# Minibinder substitutions against a Thermoprotei HEPN domain-containing protein

The target was a HEPN domain-containing protein from Thermoprotei.

Target sequence: MSSMSLIEVMQQRSRKFYEYALRALERGDYDMVMFMCEQAAQLRLKALLLRMLGFTPRSHQLRELLGTLLKTIERFGKPELAREVQNFVDEYREDLRALEEAYTGSRYLAGVYEEDASEAVRVVENLFKLIEVIENNVFS

Starting binder sequence: SEEELSEEEEKKIFIYLKQALSKLSDDVMEKLFEALFSIKSPKGRFSALKKVFHSLDEFFDKFIDKDEDEEEKKKDEAKDE

Backbone model:
């Protein structure tokens, strides 16, 4: 069987959604950028939590997933990494809310501008970097 | 009304979504997203995006639930030792 593990599938799909977000941004389809970024972030977070815990929360809310990640890292005895997660949430709180609203179908998508979409892409990029740091510390 | 997908757009999205879910191939995912990119009505595109992401999310939740159930059973058995 040459099938990928569930974690690997989630990671691959997350990267594809990020790639699609970049293409949507180039096209000026800013509502699509928000949806693609939300999915990229959600799948990547769930993949990490599944790897760390053997399960992941049913929540689709990014800040709830990040809160669970912070608590999980504290249980792993990694307070400096927990601070990194907290700093990320503090820095990007409004952007995370906007992405969550895209997922829930808020009317805010009708007014999405280039600046909002560009920031969403940056948030996903920085989330991916944060997660890589966590993975390297915890699993390597 | 202008808030609805055209019948042709809706059929394309449905066909490519079903194929994307059944095959999990990059080629089909590209066709699905190209069809989404081609939707001209902003409200129609919003509706299609919600439907597509809800379906994809349910698909991945199904995979997650299956793995979580197996991992939880193993952890529960270890706890009950």
């Amino acid at each position: 069987m040459s099938s990928m593990s569930l974690i690997e599938v989630m990671q691959q799909r997350s990267r594809k959604f990020y790639e699609y977000a970049l293409r949507a941004l180039e096209r000026g389809d800013y509502d699509m950028v928000m949806f693609m970024c939300e999915q990229a972030a959600q799948l990547r977070l769930k993949a990490l939590l599944l790897r760390m815990l053997g399960f992941t929360p049913r929540s689709h809310q990014l800040r709830e997933l990040l809160g669970t990640l912070l608590k999980t890292i504290e249980r792993f005895g990694k307070p400096e990494l927990a601070r990194e997660v907290q700093n990320f949430v503090d820095e990007y709180r409004e952007d995370l809310r906007a992405l969550e609203e895209a997922y829930t179908g808020s009317r805010y998508l009708a007014g999405v501008y280039e600046e909002d979409a560009s920031e969403a892409v940056r948030v996903v990029e920085n989330l991916f970097k944060l997660i890589e740091v966590i993975e390297n510390n915890v699993f390597s | 009304s202008e808030e609805e997908l055209s019948e042709e757009e809706e059929k394309k999205i449905f066909i490519y979504l079903k194929q994307a879910l059944s095959k999990l191939s990059d080629d089909v995912m590209e066709k699905l997203f190209e069809a989404l990119f081609s939707i001209k009505s902003p409200k129609g595109r919003f509706s299609a995006l919600k439907k597509v992401f809800h379906s994809l999310d349910e698909f991945f939740d199904k995979f997650i639930d299956k793995d979580e159930d197996e991992e939880e059973k193993k952890k529960d058995e270890a706890k009950d030792e």

All structures and binding outcomes here were predicted computationally, and none was measured.

1. For the L56→E + E71→R candidate, the predicted strength of binding shrank relative to the starting design, the first baseline. Binder L56, in helix 3, had rested against target F17, while binder E71 had no stable contact. The candidate could not be placed reliably on the target. Putting a charge beside an aromatic ring was a plausible cause, though the two substitutions were not separated.

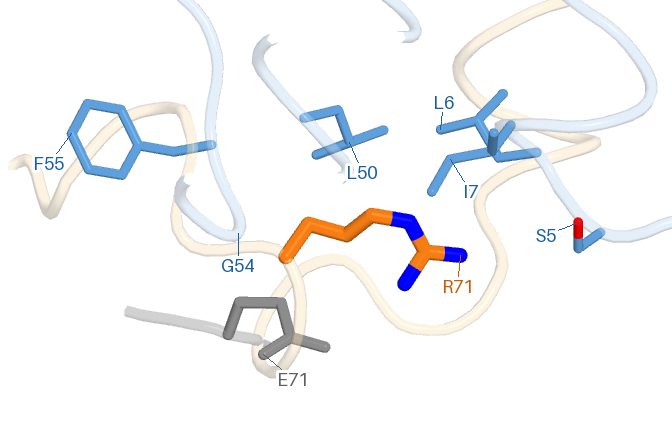
E71→R overlaid on the earlier pose near target L6, L50 and F55, with the old side chain gray, the new one orange and target residues blue. These views use one predicted model apiece and draw its polar contacts as dashes; the description keeps to bonds found in a majority of the models.

2. Our model estimated that I64→Y + D67→V left binding about the same. Binder I64 had touched target L6 and T56. The larger tyrosine met target L6, L50 and F55 and hydrogen-bonded to the backbone of target G54 and F55, while binder position 67 made no lasting contact in either form. The added contacts brought no net gain, so the baseline stood.

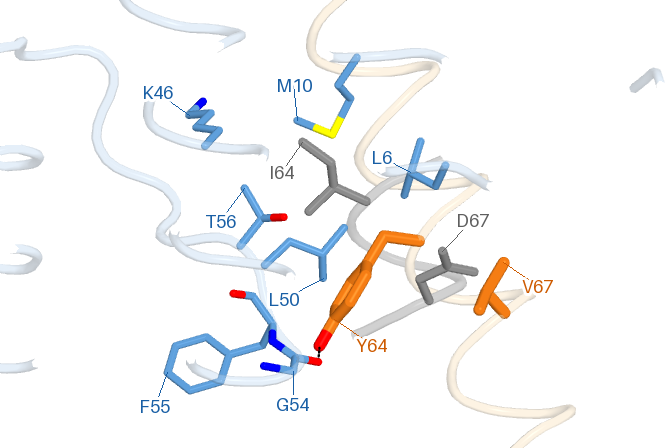
I64→Y + D67→V with target L6, L50, G54, F55 and T56.

3. For the F53→Y + L56→A candidate, the computed affinity declined. Binder F53, in helix 3, had sat among target F17, F35, M36 and Q39, with binder L56 also covering that F17. No trustworthy pose emerged. Adding a hydroxyl to a largely nonpolar site while trimming its neighbor may have spoiled the fit.

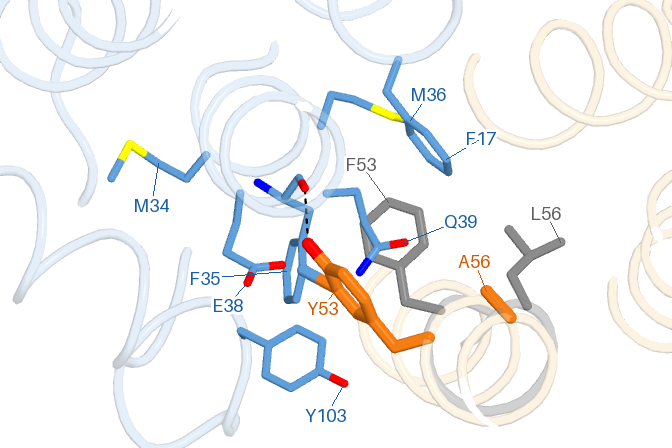
F53→Y + L56→A with target F17, F35, M36 and Q39.

4. Modeling suggested that E30→V + F33→S loosened binding versus the baseline. In helix 2, binder E30 had formed a salt bridge with target R23 and a hydrogen bond with target Y20, and binder F33 had lain against target F17, Y20 and M36. The new contacts were uncertain, but valine cannot form a salt bridge, and serine offers little of a ring's surface.

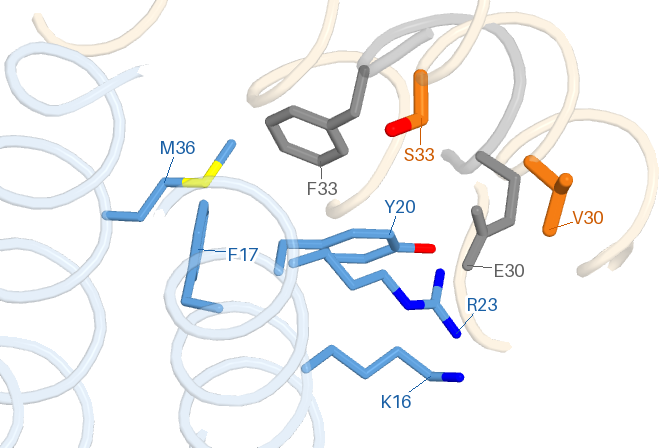
E30→V + F33→S with target F17, Y20, R23 and M36.

5. Against the target, the F37→I + F60→E form was predicted to perform on a par with the baseline, which was kept. Binder F37, in helix 2, had contacted target A24, R27 and M32, and binder F60, in helix 3, had covered target V9, M10 and L43. The candidate had no dependable pose, so the tie was unexplained and was weak evidence that this nonpolar patch tolerated glutamate.

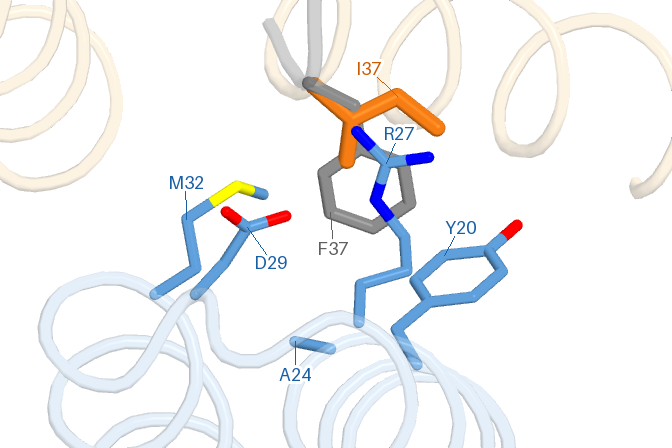
F37→I with target A24, R27 and M32.

6. For the D26→W + F53→L candidate, the modeled strength of binding fell. Binder D26, in helix 2, had only grazed target Q12 and K16, whereas binder F53 lay in the middle of the interface. The model could not settle on a bound arrangement. Leucine may have filled the space between target F17 and F35 less well, although the bulky tryptophan could also have contributed.

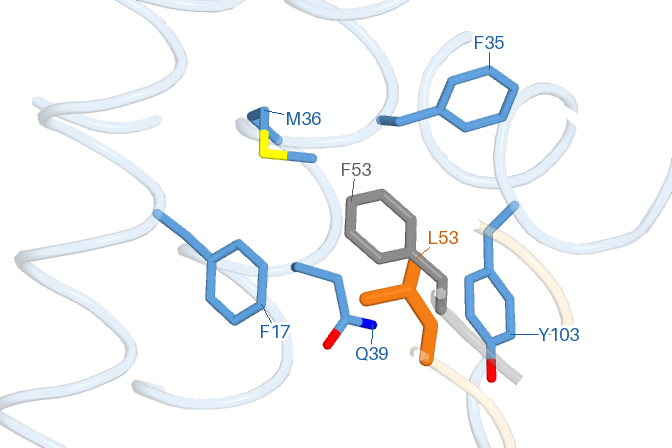
F53→L with target F17, F35, M36 and Q39.

7. Our model estimated that L24→G + F37→S boosted binding greatly, and the candidate became the baseline. Binder L24, in a loop, had made a backbone hydrogen bond to target R13; glycine only brushed target Q12 and R13. Serine likewise kept just a trace of the old ring's contact with target R27 and M32. Nearby, binder M29 gained target Y20, binder E30 traded its earlier contacts with that tyrosine for a backbone hydrogen bond, and binder F33 left target F17 and reached target R23. A more flexible loop and less bulk may together have let helix 2 settle differently.

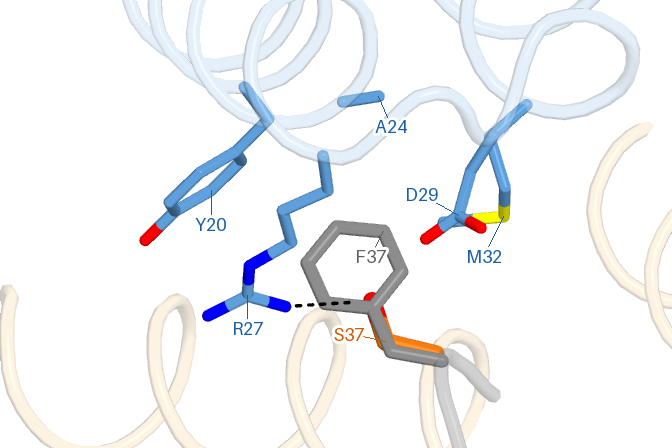
F37→S with target Y20, A24, R27 and M32.

8. The modeled complex suggested that P42→S + F53→Y loosened binding versus the new baseline. Binder position 42 lost its faint contact with target Y108 and A110. The tyrosine kept the old ring's partners, now target F35, Q39 and Y103, and added a hydrogen bond to target E38. That bond may not have repaid the cost of removing polar groups from water, or losing proline may have altered helix 3.

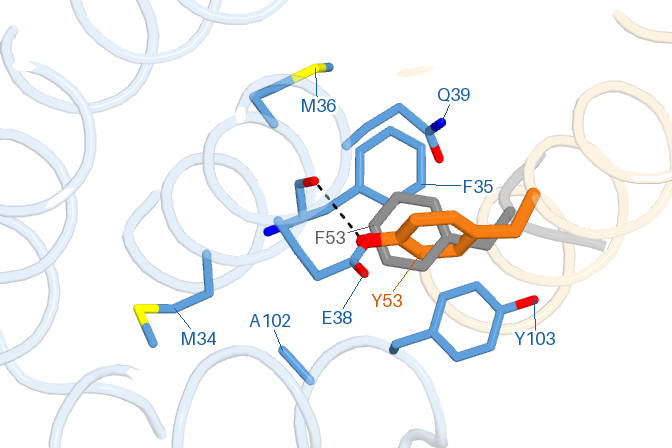
F53→Y with target F35, E38, Q39 and Y103.

9. The L49→T + F60→R form was predicted to perform worse than the baseline. Threonine at binder position 49 still reached target M32 and F35. Binder F60 had touched target L6, M10 and L43, but arginine retained only L43, and binder F63 also lost target L6. A charged group probably suited this nonpolar patch poorly, though the smaller threonine may have shared the blame.

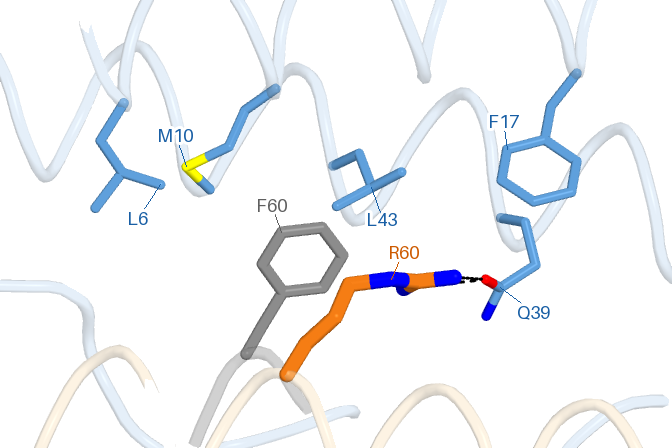
F60→R with target L6, M10 and L43.

10. For the K12→E + D57→N candidate, the predicted strength of binding persisted, and the baseline was unchanged. Binder position 12, in helix 1, had no regular partner before or after. Binder D57, in helix 3, had hydrogen-bonded to target H60 and Y103. Asparagine, which can donate as well as accept hydrogen bonds, bonded to target Q39 and Y103 while still touching H60, apparently an even exchange.

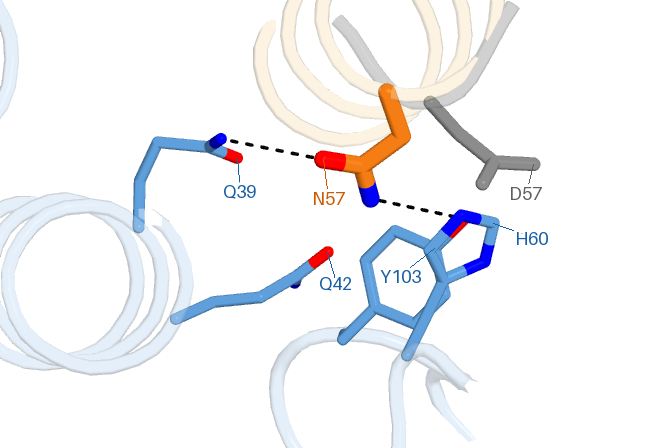
D57→N with target Q39, Q42, H60 and Y103.

11. Our model estimated that P42→R + F63→Y did not appreciably change binding, and neither was kept. The arginine replaced a glancing contact with a salt bridge to target D31 and a hydrogen bond to the backbone of target L109. The tyrosine kept target L6, added target L50 and paired backbones with target T56. These richer contacts did not explain the level result.

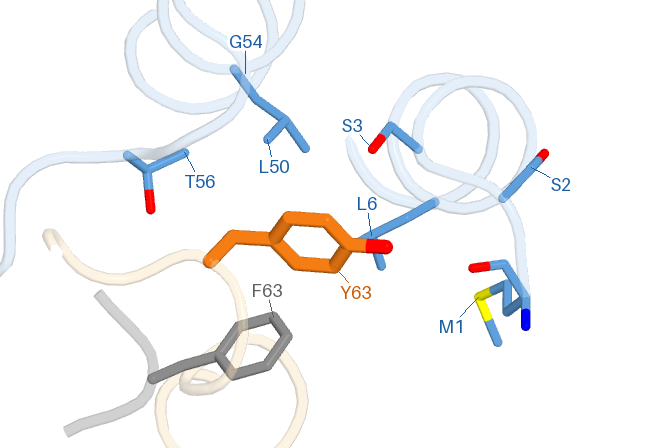
F63→Y, with the old binder overlaid on the new pose, near target L6, L50 and T56.

12. For the F33→L + L56→M candidate, the computed affinity declined. Binder F33 had spanned target Y20, R23, R27 and M32, whereas leucine reached only Y20, and binder E30 lost its backbone hydrogen bond to that residue. Methionine at binder position 56 preserved the contact with target F17, making the missing ring the likelier cause.

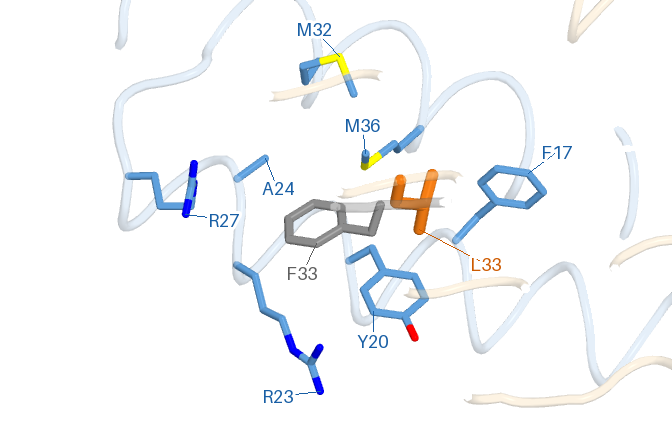
F33→L with target Y20, R23, R27 and M32.

13. The modeled complex suggested that F53→P + L56→I weakened binding relative to the baseline. Proline kept target Y103 but lost target F35 and Q39, while binder position 56 moved from target F17 to Q39 and Y103. The binder shifted as a whole, bringing its L21 and K23 into backbone hydrogen bonds with target R13. Proline lacks the backbone hydrogen a helix uses, so it may have distorted helix 3 besides removing a ring.

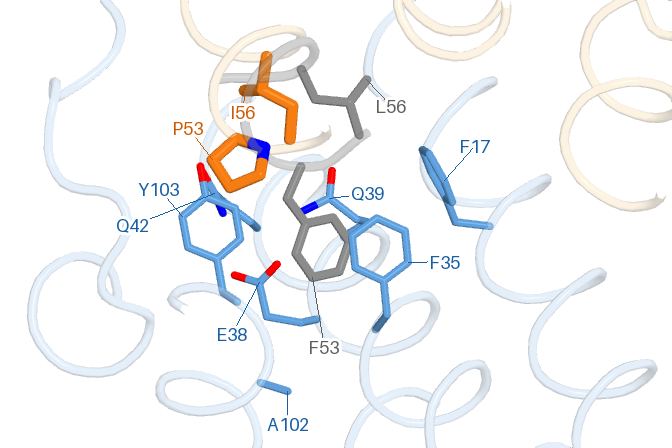
F53→P + L56→I with target F17, F35, Q39 and Y103.

14. Against the target, the D26→W + L56→T form was predicted to perform far worse than the baseline. In this baseline, binder D26 formed a salt bridge with target K16, and binder L56 still leaned on target F17. No credible complex was obtained. Tryptophan removed the charge and threonine offered less nonpolar surface, so either or both could have been costly.

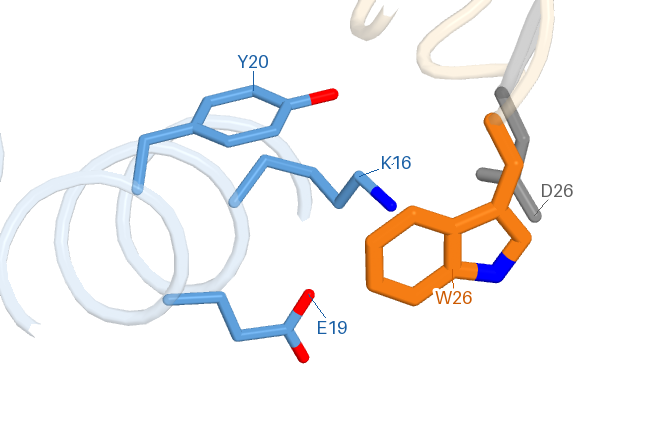
D26→W overlaid on the earlier pose near target K16, E19 and Y20.

15. For the E30→M + F53→M candidate, the predicted strength of binding shrank sharply. Binder M30 touched target Y20 but lacked the glutamate's backbone hydrogen bond to it and its salt bridge with target R23, which binder F33 also left. Binder M53 kept target F35 and Q39 and exchanged target Y103 for F17 and M36. Since that site stayed occupied, the lost charge pair was a reasonable suspect, although a flexible chain may also have replaced the ring poorly.

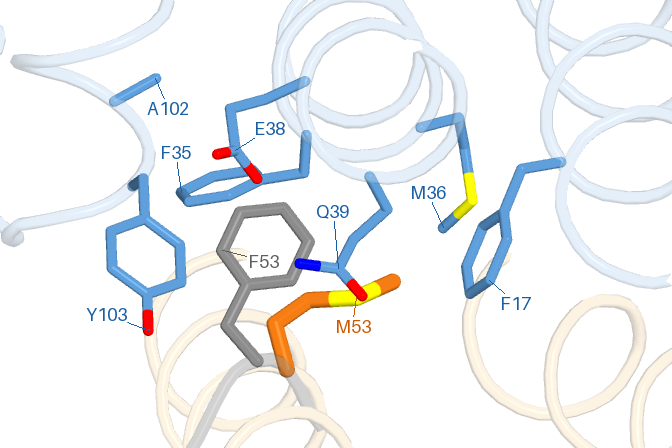
F53→M with target F17, F35, M36, Q39 and Y103.

16. Our model estimated that A20→V + F33→L diminished binding. Binder A20, in helix 1, had made a backbone hydrogen bond to target R13, which valine merely skimmed. The leucine kept target Y20 but traded target R23, R27 and M32 for F17 and M36. As in candidate 12, binder E30 lost its backbone bond to target Y20, hinting that the ring helped to position helix 2.

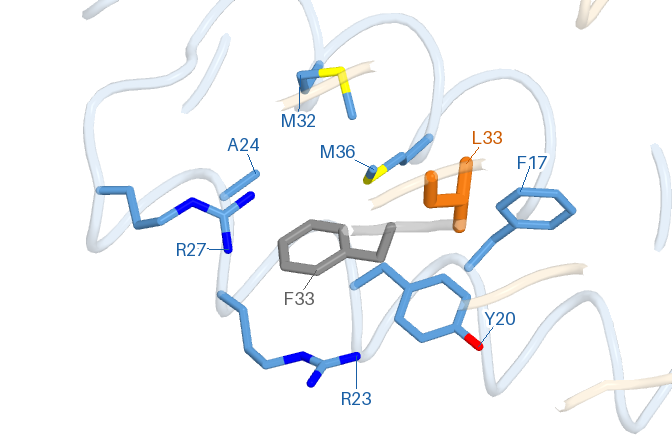
F33→L with target F17, Y20, R23 and M36.

17. For the D57→N + F63→E candidate, the computed affinity improved, and both substitutions entered the baseline. Where aspartate had hydrogen-bonded to target H60 and Y103, asparagine bonded to target Q39, Q42 and Y103 and stayed against H60. Binder E63 touched target L6 as phenylalanine had, and binder I64 gained target L50. The amide seemed well matched to the glutamines, but D57→N had also been part of a tie in candidate 10, so it could not take sole credit.

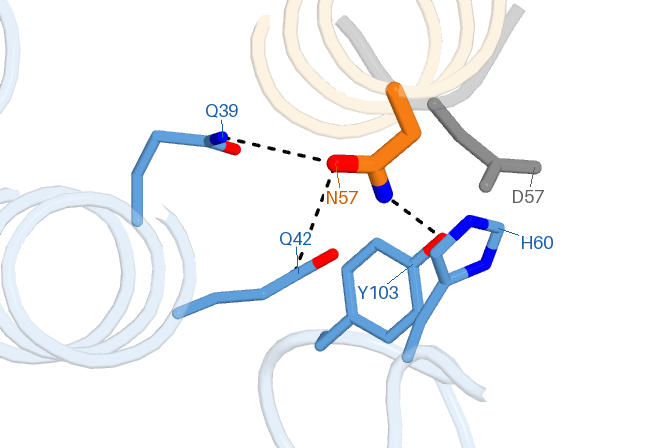
D57→N beside target Q39, Q42, H60 and Y103.

18. The modeled complex suggested that L56→Y + E81→Q tightened binding, and this candidate became the baseline. Binder L56 had contacted target F17 and Q39; tyrosine kept only F17. Binder position 81, at the chain's end, had no persistent contact either way. Elsewhere, binder S37, L49 and F60 gained target M32, D31 and R13 respectively, while binder N57 lost target Y103. Contact between two aromatic rings was a plausible source of the gain, though the tyrosine was not tested alone.

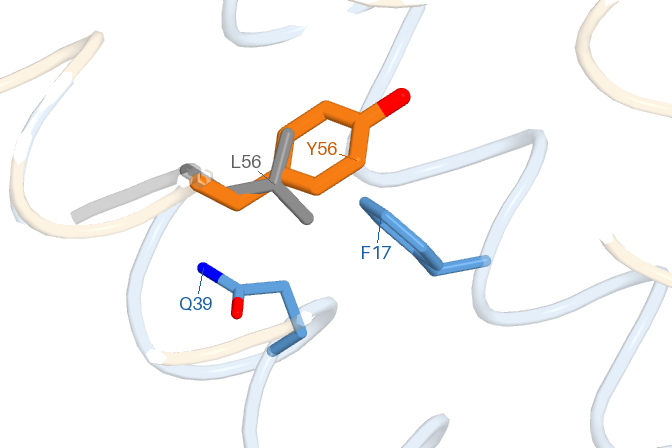
L56→Y with target F17 and Q39.

19. The H54→E + F60→N form was predicted to perform worse than the baseline. Binder position 54 went from no lasting contact to a faint one with target Y103. Binder F60 had covered target L6, V9, M10, R13 and L43, whereas asparagine only grazed target M10, R13, L43 and K46. A new salt bridge from binder E63 to target R13 apparently did not make up for the lost nonpolar contact.

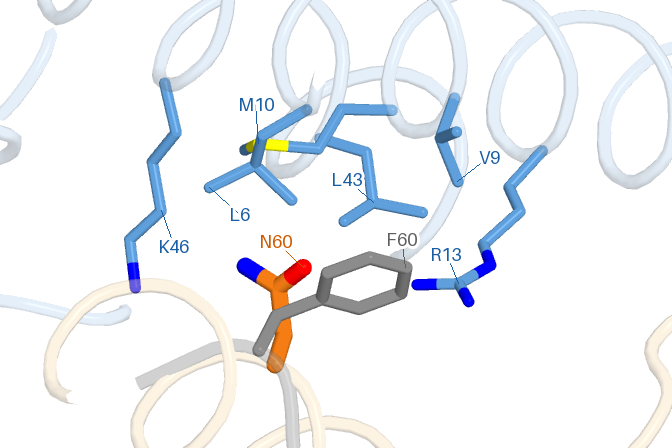
F60→N with target L6, V9, M10, R13 and L43.

The best design overall was candidate 18, which carried L24→G + F37→S + L56→Y + D57→N + F63→E + E81→Q. It was predicted to bind far better than the start, and its interface was modeled with confidence.

Final binder sequence: SEEELSEEEEKKIFIYLKQALSKGSDDVMEKLFEALSSIKSPKGRFSALKKVFHSYNEFFDKEIDKDEDEEEKKKDEAKDQ

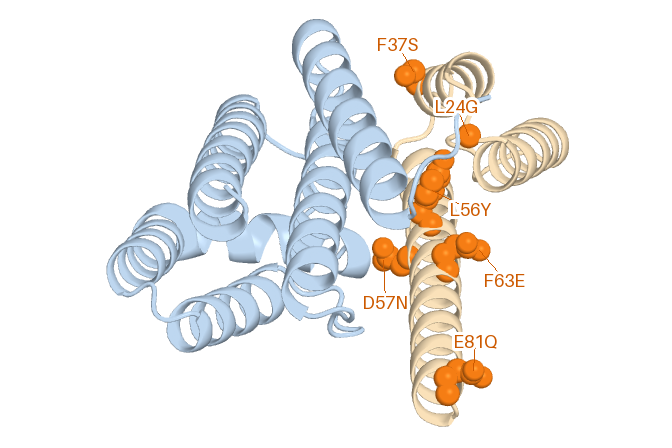
The whole final complex, with the target pale blue, the binder pale orange and side chains that differ from the start as orange spheres.

The predictions favored a nonpolar, largely aromatic core on binder helices 2 and 3, although every substitution came paired, so each position's preference remained an inference. Binder F33 lay against target Y20, R23, M32 and M36, and binder F53 against target F17, F35, M36, Q39 and Y103. Binder F60 covered the patch around target M10 and L43, binder F46 and L49 met target F35, and a large aromatic at binder position 56 appeared to suit target F17.

Around that core, the favored design matched charges. Binder D26, E30 and E34 paired with target K16, R23 and R27, binder R45 with target D29 and D31, and binder D61 and D65 with target K46 and R58. Of these binder positions, only 26 and 30 were varied. The predictions also favored glycine at binder position 24 together with serine at 37, and an amide at 57, facing target Q39 and Q42, together with glutamate at 63.

The predictions argued against replacing binder F33 or F53, removing the acids at 26 or 30, or putting a small or charged side chain at 56. Polar or charged replacements for binder F60 never appeared in an improved candidate. Extra contacts at binder positions 42, 63 and 64 brought no predicted gain, so the results favored keeping the central rings and their flanking charge pairs over adding bulk at the edges.